A tryptophan on one of the target's helices lies at the center of this binding site, with hydrophobic helical side chains around it and basic residues nearby. The target is a NIPSNAP family protein from Paraburkholderia, possibly a single domain of it, and the binder is a nanobody. All structures here are computed, and every effect on binding is a prediction drawn from them rather than a measurement.

Target sequence: MIYELRQYTPNPEKESIMRERFLKTLPLFEKHGLTLVFATNPVEDPRQLWYVLSFESEPARVAAWAAFLADPEWLEIKKQSEVGGPVLQEIKKSILAGDSAVAEALAASK

Starting nanobody: QVQLQESGGGLVQAGGSLRLSCAASGNIDSNNDFGWYRQAPGKEREFVAAIDSKGETYYADSVKGRFTISRDNAKNTVYLQMNSLKPEDTAVYYCASWNDRYWGQGTQVTVSS

Predicted complex (target, then binder):
């Protein structure tokens, strides 16, 4: 199991468009195996969107993104959301893996 | 935000080779993953190859053994070496950044028999 943390900073006046696009994207994530774990906002900058995806493995992550980016519905959603210009100013991504000793300890505690 | 510029497309005879380039610029995350896709007229865009931030490569079955994806992180450039080209490889080829979910403008590859 691996995780991908994504941190979005919207362009000025694009916060609502970013959030609306994200909500429209969630069914496509499910369709292509990008499993949403949670989505939230940092307290220090609530305009940002932070979310975590989970995947069974790196090959599964690659396959899921490959399929999602080719989906005509995503291509249309992106096109329509960016008629007035780019929605996002910055994207940060981190690939996260669990410490196996920590994971065993958490499973034992239930 | 990342900007992508494809180049290297053109007309080539079956059995020939081409090397596509994708120059990435802008706010590039060192953990970025890149891919190549293609779209023939009247068909859906399909996955061709991907390279992750660690340099691991992935290929569609239709191009495995003929195409090679690589990256030069110092130049922020992704390459697609296409060998043993067939007429069915004719398409517009797109470079994609998975982090930014952006596509380049595409470069035309035409393989004549």
């Amino acid at each position: 199991m691996i995780y991908e943390l994504r941190q979005y900073t919207p362009n000025p006046e694009k916060e609502s468009i970013m959030r609306e696009r994200f909500l429209k994207t969630l069914p496509l994530f499910e369709k292509h195996g990008l499993t949403l774990v949670f989505a939230t906002n940092p307290v220090e900058d609530p305009r940002q969107l932070w979310y975590v995806l989970s995947f069974e493995s790196e090959p599964a992550r690659v396959a899921a993104w490959a399929a999602f980016l080719a989906d005509p519905e995503w291509l249309e959603i992106k096109k329509q959301s960016e008629v007035g210009g780019p929605v996002l100013q910055e994207i940060k991504k981190s690939i996260l893996a669990g410490d196996s000793a920590v994971a065993e300890a958490l499973a034992a505690s239930k | 935000q990342v900007q992508l510029q494809e180049s290297g497309g053109g007309l080539v005879q079956a059995g020939g080779s081409l090397r596509l380039s994708c120059a990435a610029s802008g706010n590039i995350d060192s953990n970025n993953d890149f891919g190549w896709y293609r779209q023939a007229p009247g068909k859906e865009r399909e996955f061709v190859a991907a390279i992750d931030s660690k340099g691991e490569t992935y290929y569609a079955d239709s191009v495995k053994g003929r195409f090679t994806i690589s990256r030069d992180n110092a130049k922020n450039t992704v390459y697609l070496q296409m060998n043993s080209l067939k007429p069915e490889d004719t398409a517009v080829y797109y470079c994609a950044s998975w982090n930014d979910r952006y596509w380049g403008q595409g470069t035309q590859v035409t393989v004549s028999s």

Numbering runs sequentially along each chain, with no antibody scheme. Each step makes a substitution in the baseline, the best nanobody so far, and is compared with it.

The first step, N31R, replaces a CDR1 asparagine that hydrogen-bonds to target Lys93 through both its backbone and its side chain. It is expected to reduce affinity sharply. The variant cannot be placed reliably on the target, perhaps because arginine fits poorly where a short amide reached the Lys93 backbone.

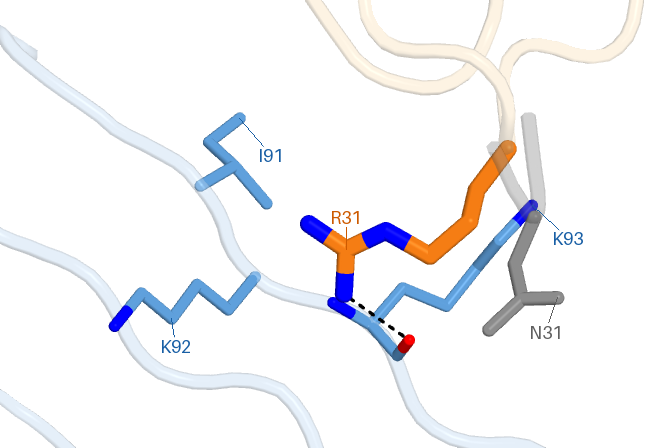
N31R beside target Ile91, Lys92 and Lys93, with the old side chain gray, the new one orange and target residues blue. Here and below, any dashes link polar atoms that lie close in one sampled model; only those that persist from model to model count as bonds in the text.

D52E lengthens a CDR2 aspartate that sits near the like charge of target Glu58. Reduced affinity is expected. The binding mode becomes uncertain, so contacts offer no explanation.

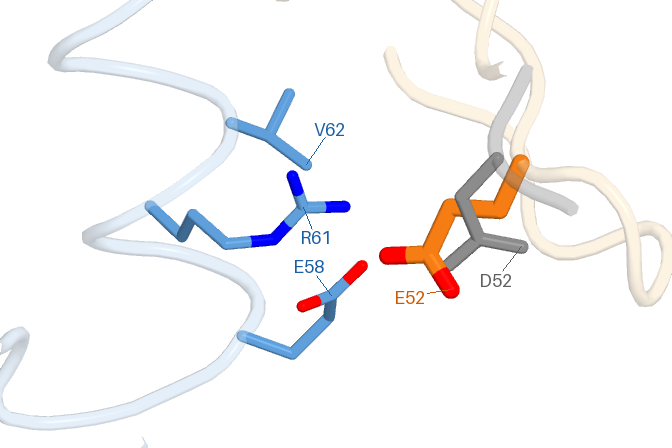
D52E, overlaid on the baseline's pose, near target Glu58, Arg61 and Val62.

Y58D removes a CDR2 tyrosine that rests against target Pro59 and Val62. A large reduction in affinity is expected, and no dependable arrangement of the complex emerges. Aspartate probably cannot cover this nonpolar patch, and it adds negative charge near target Glu58.

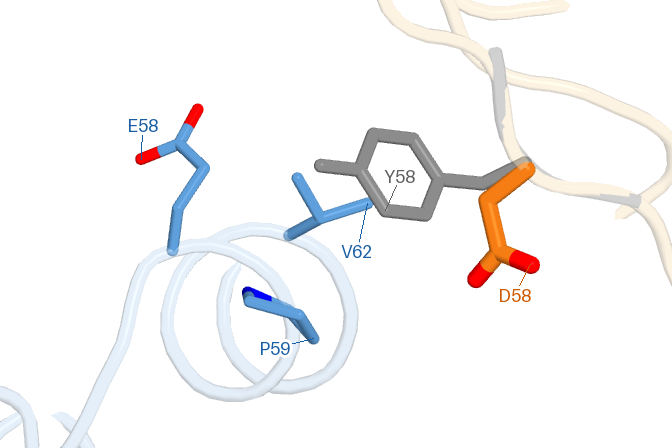
Y58D, overlaid on the baseline's pose, near target Glu58, Pro59 and Val62.

R101Q alters a CDR3 arginine that hydrogen-bonds to target Tyr8 and lies against Tyr8, Trp65, Leu69 and Trp74, close to the target's Arg6 and Arg21. This is expected to enhance affinity. Gln101 keeps the hydrogen bond and the contacts with Leu69 and Trp74, and the gain likely comes from removing a positive charge beside the target's arginines. R101Q enters the baseline.

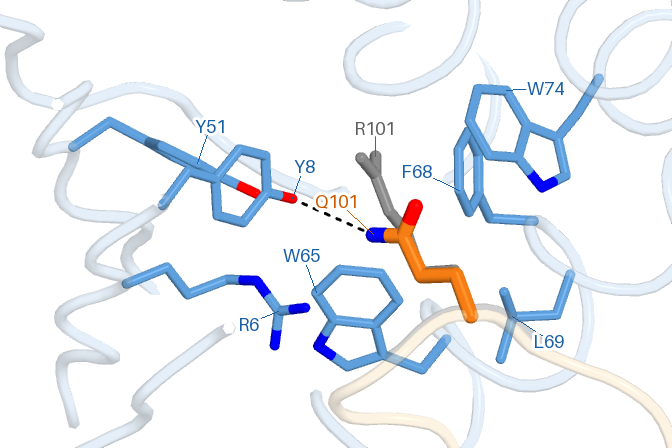
R101Q among target Arg6, Tyr8, Tyr51, Trp65, Phe68, Leu69 and Trp74.

K54R exchanges a CDR2 lysine that has no persistent contact with the target. Affinity is expected to stay about the same. Arginine keeps the charge and likewise fails to engage the target, and the baseline retains lysine.

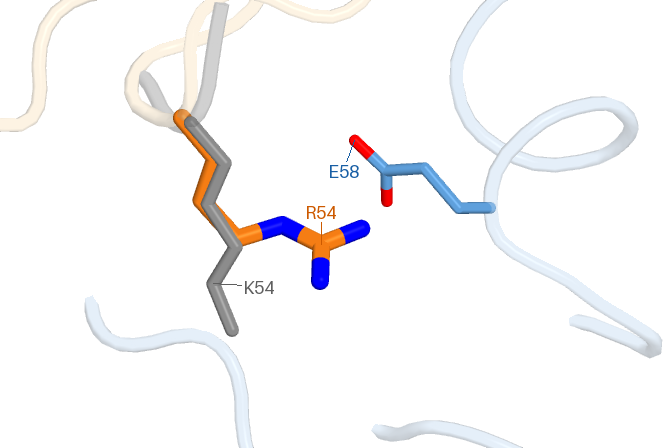
K54R, shown with target Glu58.

N31Y returns to the asparagine that hydrogen-bonds with target Lys93. The substitution is expected to reduce affinity. Tyr31 preserves the bond made by its own backbone but loses the side-chain bond to the backbone of Lys93. As with arginine, a larger residue seems unable to stand in for the amide.

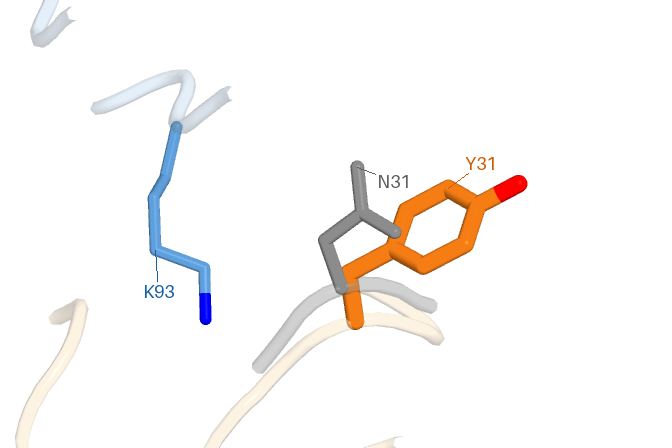
N31Y beside target Lys93.

D52E is now made in the baseline carrying Gln101, again altering the aspartate near target Glu58. Here little change in affinity is expected. Glu52 touches Glu58 with the like charges still close, while binder Tyr58 loses contact with target Pro59. Why the result differs from the earlier one is unclear, but glutamate helps in neither background, and Asp52 stays.

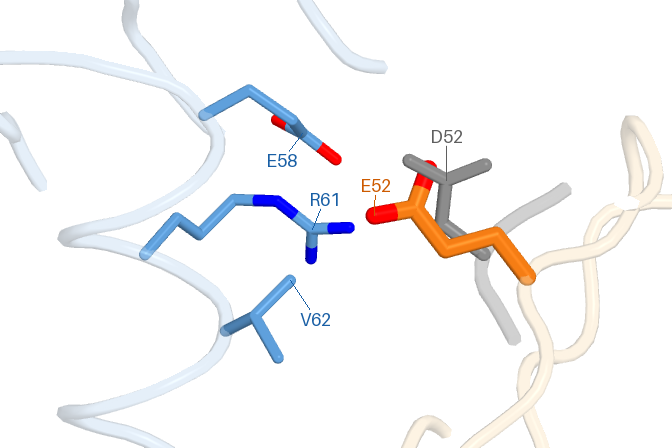
D52E in the Gln101 background, near target Glu58, Arg61 and Val62.

N99Q extends a CDR3 asparagine that lies against target Lys93 and hydrogen-bonds through its backbone to target Arg6. The expected result is reduced affinity. Gln99 only grazes the target's Arg6 and Ile91, suggesting that even one extra methylene disturbs a close fit.

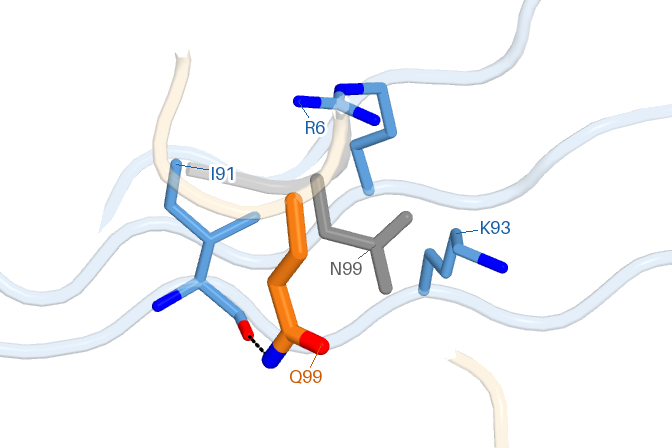
N99Q near target Arg6, Ile91 and Lys93.

D33Y replaces the CDR1 aspartate that forms salt bridges with target Arg61 and Lys93. Affinity is expected to fall steeply. Tyr33 hydrogen-bonds to the target's Glu58 and Arg61 and leans on Arg61 and Val62, while binder Tyr58 loses target Pro59. The new contacts apparently cannot make up for the lost charge pairing.

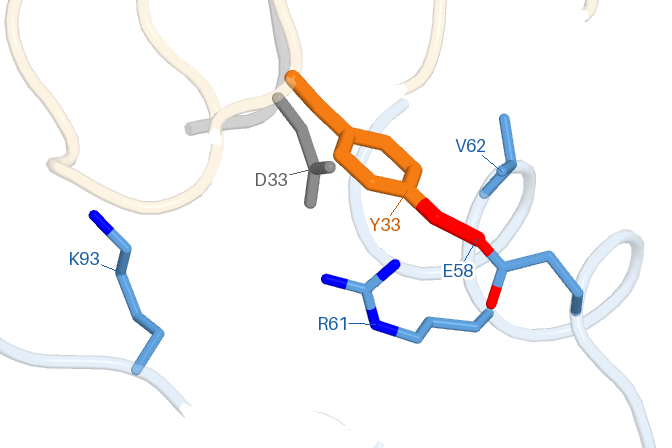
D33Y among target Glu58, Arg61, Val62 and Lys93.

D52Y puts an aromatic ring in place of the aspartate near target Glu58. This is expected to reduce affinity. Tyr52 removes the like-charge pairing and meets target Arg61 and Val62, so the contacts do not account for the loss.

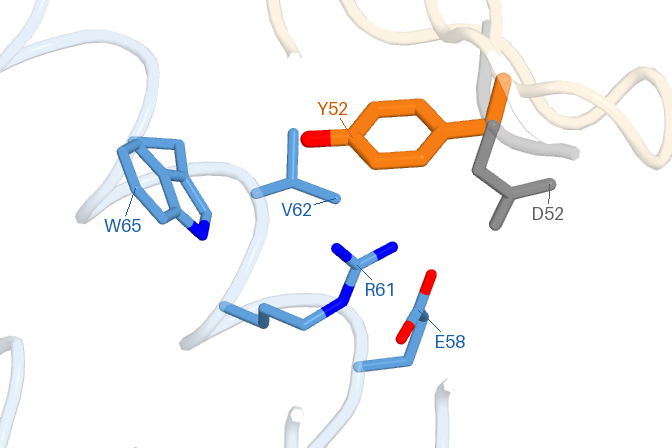
D52Y near target Glu58, Arg61, Val62 and Trp65.

D33N swaps the aspartate bridging target Arg61 and Lys93 for its neutral amide. A severe reduction in affinity is expected, and the nanobody no longer has a well-defined placement. Because asparagine is nearly the same size, this result and D33Y together point to the negative charge as the essential feature.

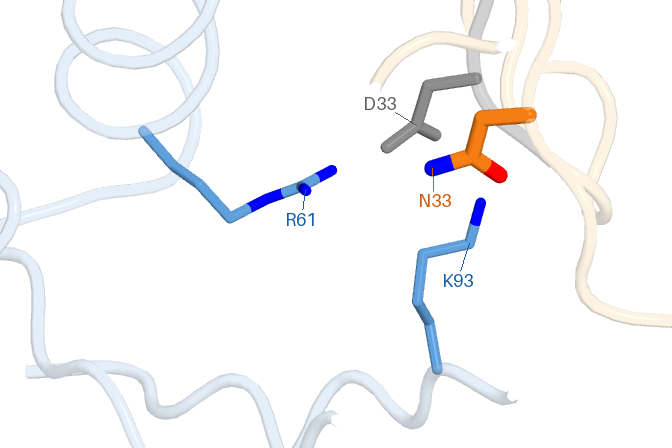
D33N with target Arg61 and Lys93.

W98F shrinks a CDR3 tryptophan that lies across target Val62, Trp65, Ala66 and Leu69. Enhanced affinity is expected. Phe98 gives up Val62 and keeps the rest. The smaller ring may sit more comfortably against the helix, although the contacts alone do not show why. W98F joins R101Q in the baseline.

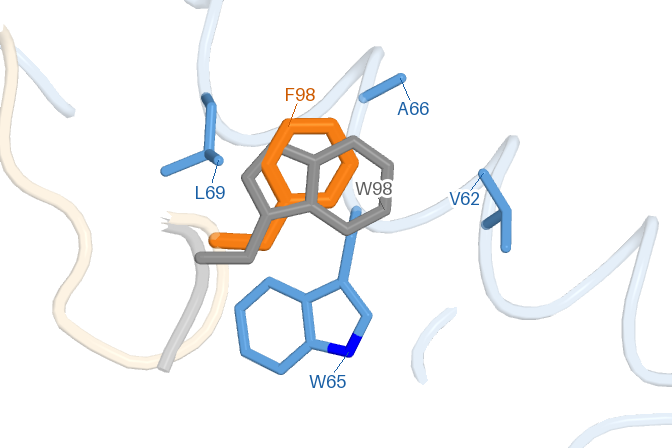
W98F against target Val62, Trp65, Ala66 and Leu69.

N99F introduces a hydrophobic ring at the asparagine that contacts target Arg6 and Lys93. It is expected to reduce affinity greatly. Phe99 retains the backbone bond to Arg6 and spreads over the target's Ile91, Lys92 and Lys93. Despite the broader contact, the position seems to need a small polar residue.

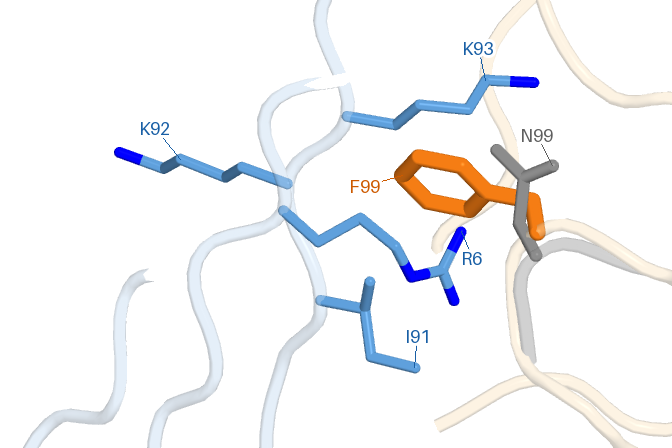
N99F near target Arg6, Ile91, Lys92 and Lys93.

F98P replaces the phenylalanine resting on target Trp65, Ala66 and Leu69. The expected reduction in affinity is large. Pro98 still touches Trp65 and Leu69, but binder Asn31 loses its backbone bond to target Lys93, Asp33 its salt bridge to that lysine, and Gln101 its contact with Leu69. New contacts form from binder Asn32, Asp52 and Asn99 to target Lys93, Glu58 and Trp65, respectively. Proline's constrained backbone probably reshapes CDR3 and shifts the wider interface.

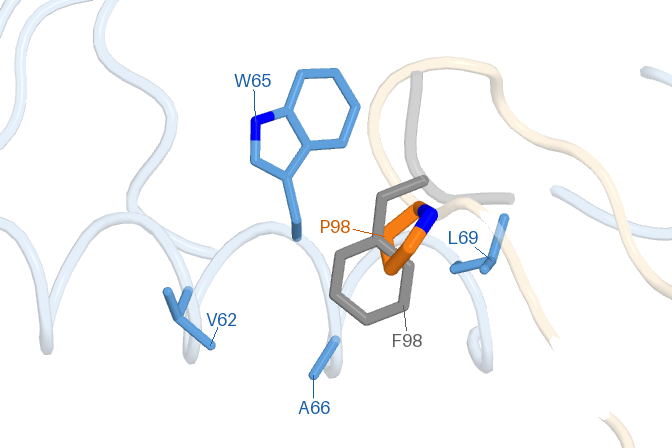
F98P against target Val62, Trp65, Ala66 and Leu69.

Q101W enlarges the glutamine that, in this baseline, touches target Trp65, Leu69 and Trp74. It is expected to enhance affinity greatly. Trp101 keeps those partners and also reaches the target's Tyr8, Phe68, Lys78, Leu88 and Ile91. Framework residues Tyr37 and Trp103 gain contacts with target Leu69 and Ala70, respectively. The indole likely fills a largely hydrophobic pocket between helices and strands without bringing back a positive charge. Q101W is carried forward.

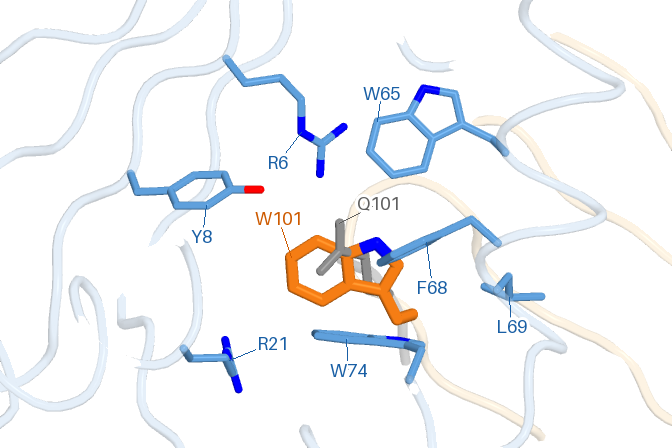
Q101W among target Arg6, Tyr8, Arg21, Trp65, Phe68, Leu69 and Trp74.

N99Y changes the asparagine that now hydrogen-bonds to target Lys93 as well as to Arg6. Affinity is expected to drop sharply. Tyr99 keeps the backbone bond to Arg6 and still touches Lys93, but no longer hydrogen-bonds to it. Binder Asn31 also loses its side-chain bond and packing with that lysine, and Asp33 its salt bridge to it. Like the other larger residues tried here, tyrosine seems too big for this polar junction.

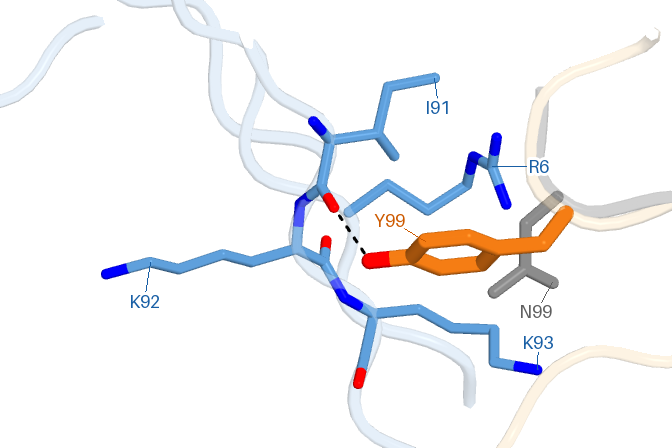
N99Y near target Arg6, Ile91, Lys92 and Lys93.

W101L puts an aliphatic side chain in place of the tryptophan in the pocket lined by target Tyr8, Trp65, Phe68 and their neighbors. This is expected to reduce affinity. Leu101 reaches only the target's Trp65, Leu69 and Trp74, and binder Trp103 loses target Ala70. Hydrophobicity without the size of the indole appears to leave the pocket underfilled.

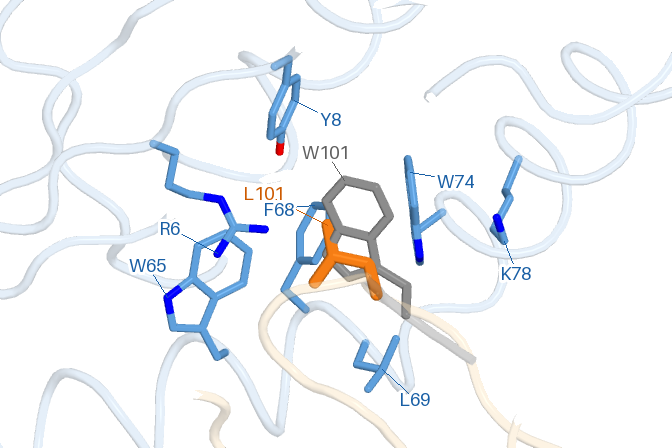
W101L among target Arg6, Tyr8, Trp65, Phe68, Leu69, Trp74 and Lys78.

D29G removes a CDR1 side chain that only brushes target Ile91. No appreciable change in affinity is expected. Gly29 makes no lasting contact, and binder Asn31 stops packing against target Lys93. The position seems peripheral, and Asp29 is retained.

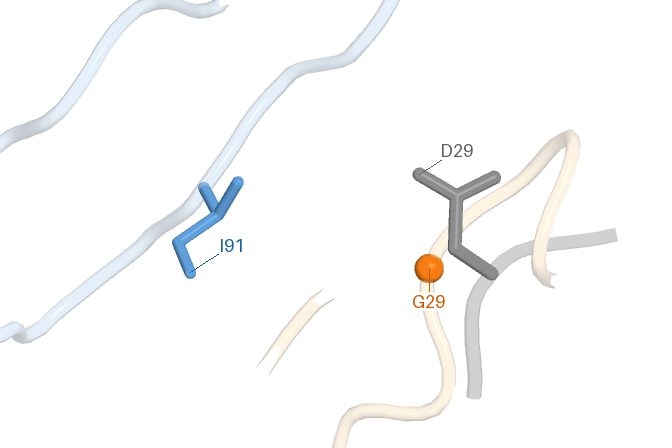
D29G near target Ile91.

The best design overall carries W98F+R101W, with position 101 reached by way of glutamine. Its interface is modeled with confidence, and its affinity is expected to be far higher than that of the starting nanobody.

Final nanobody: QVQLQESGGGLVQAGGSLRLSCAASGNIDSNNDFGWYRQAPGKEREFVAAIDSKGETYYADSVKGRFTISRDNAKNTVYLQMNSLKPEDTAVYYCASFNDWYWGQGTQVTVSS

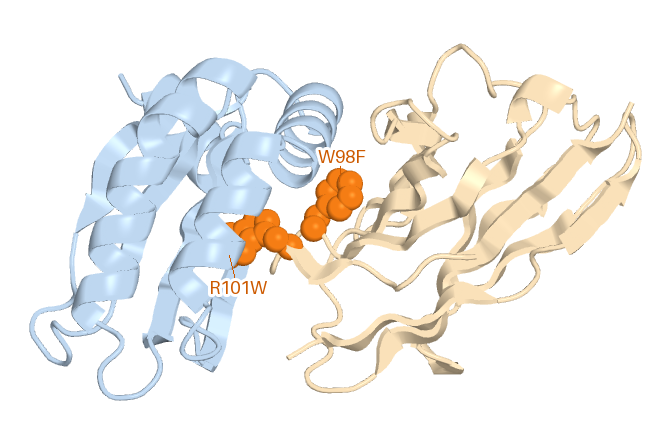
The final complex, with the target pale blue, the binder pale orange and the side chains that differ from the start as orange spheres.

For this target, the predictions favor a hydrophobic core flanked by closely fitted polar contacts. Binder position 101 does best with a large, uncharged aromatic, tryptophan, in the pocket around target Tyr8, Trp65, Phe68 and Trp74. Position 98 prefers phenylalanine against the target helix bearing Trp65, Ala66 and Leu69, and Tyr58 is worth keeping over target Pro59 and Val62. Framework residues Tyr37, Phe47 and Trp103 also cover that helix, though none was varied.

On the polar side, the predictions favor a negative charge at binder position 33, paired with target Arg61 and Lys93, and the short amides of Asn31 and Asn99 beside that lysine. They argue against enlarging either asparagine, neutralizing Asp33, or placing arginine at 101, proline at 98 or aspartate at 58. Neither replacement for Asp52 is expected to help despite the nearby target Glu58, and the changes tried at 29 and 54 make little predicted difference.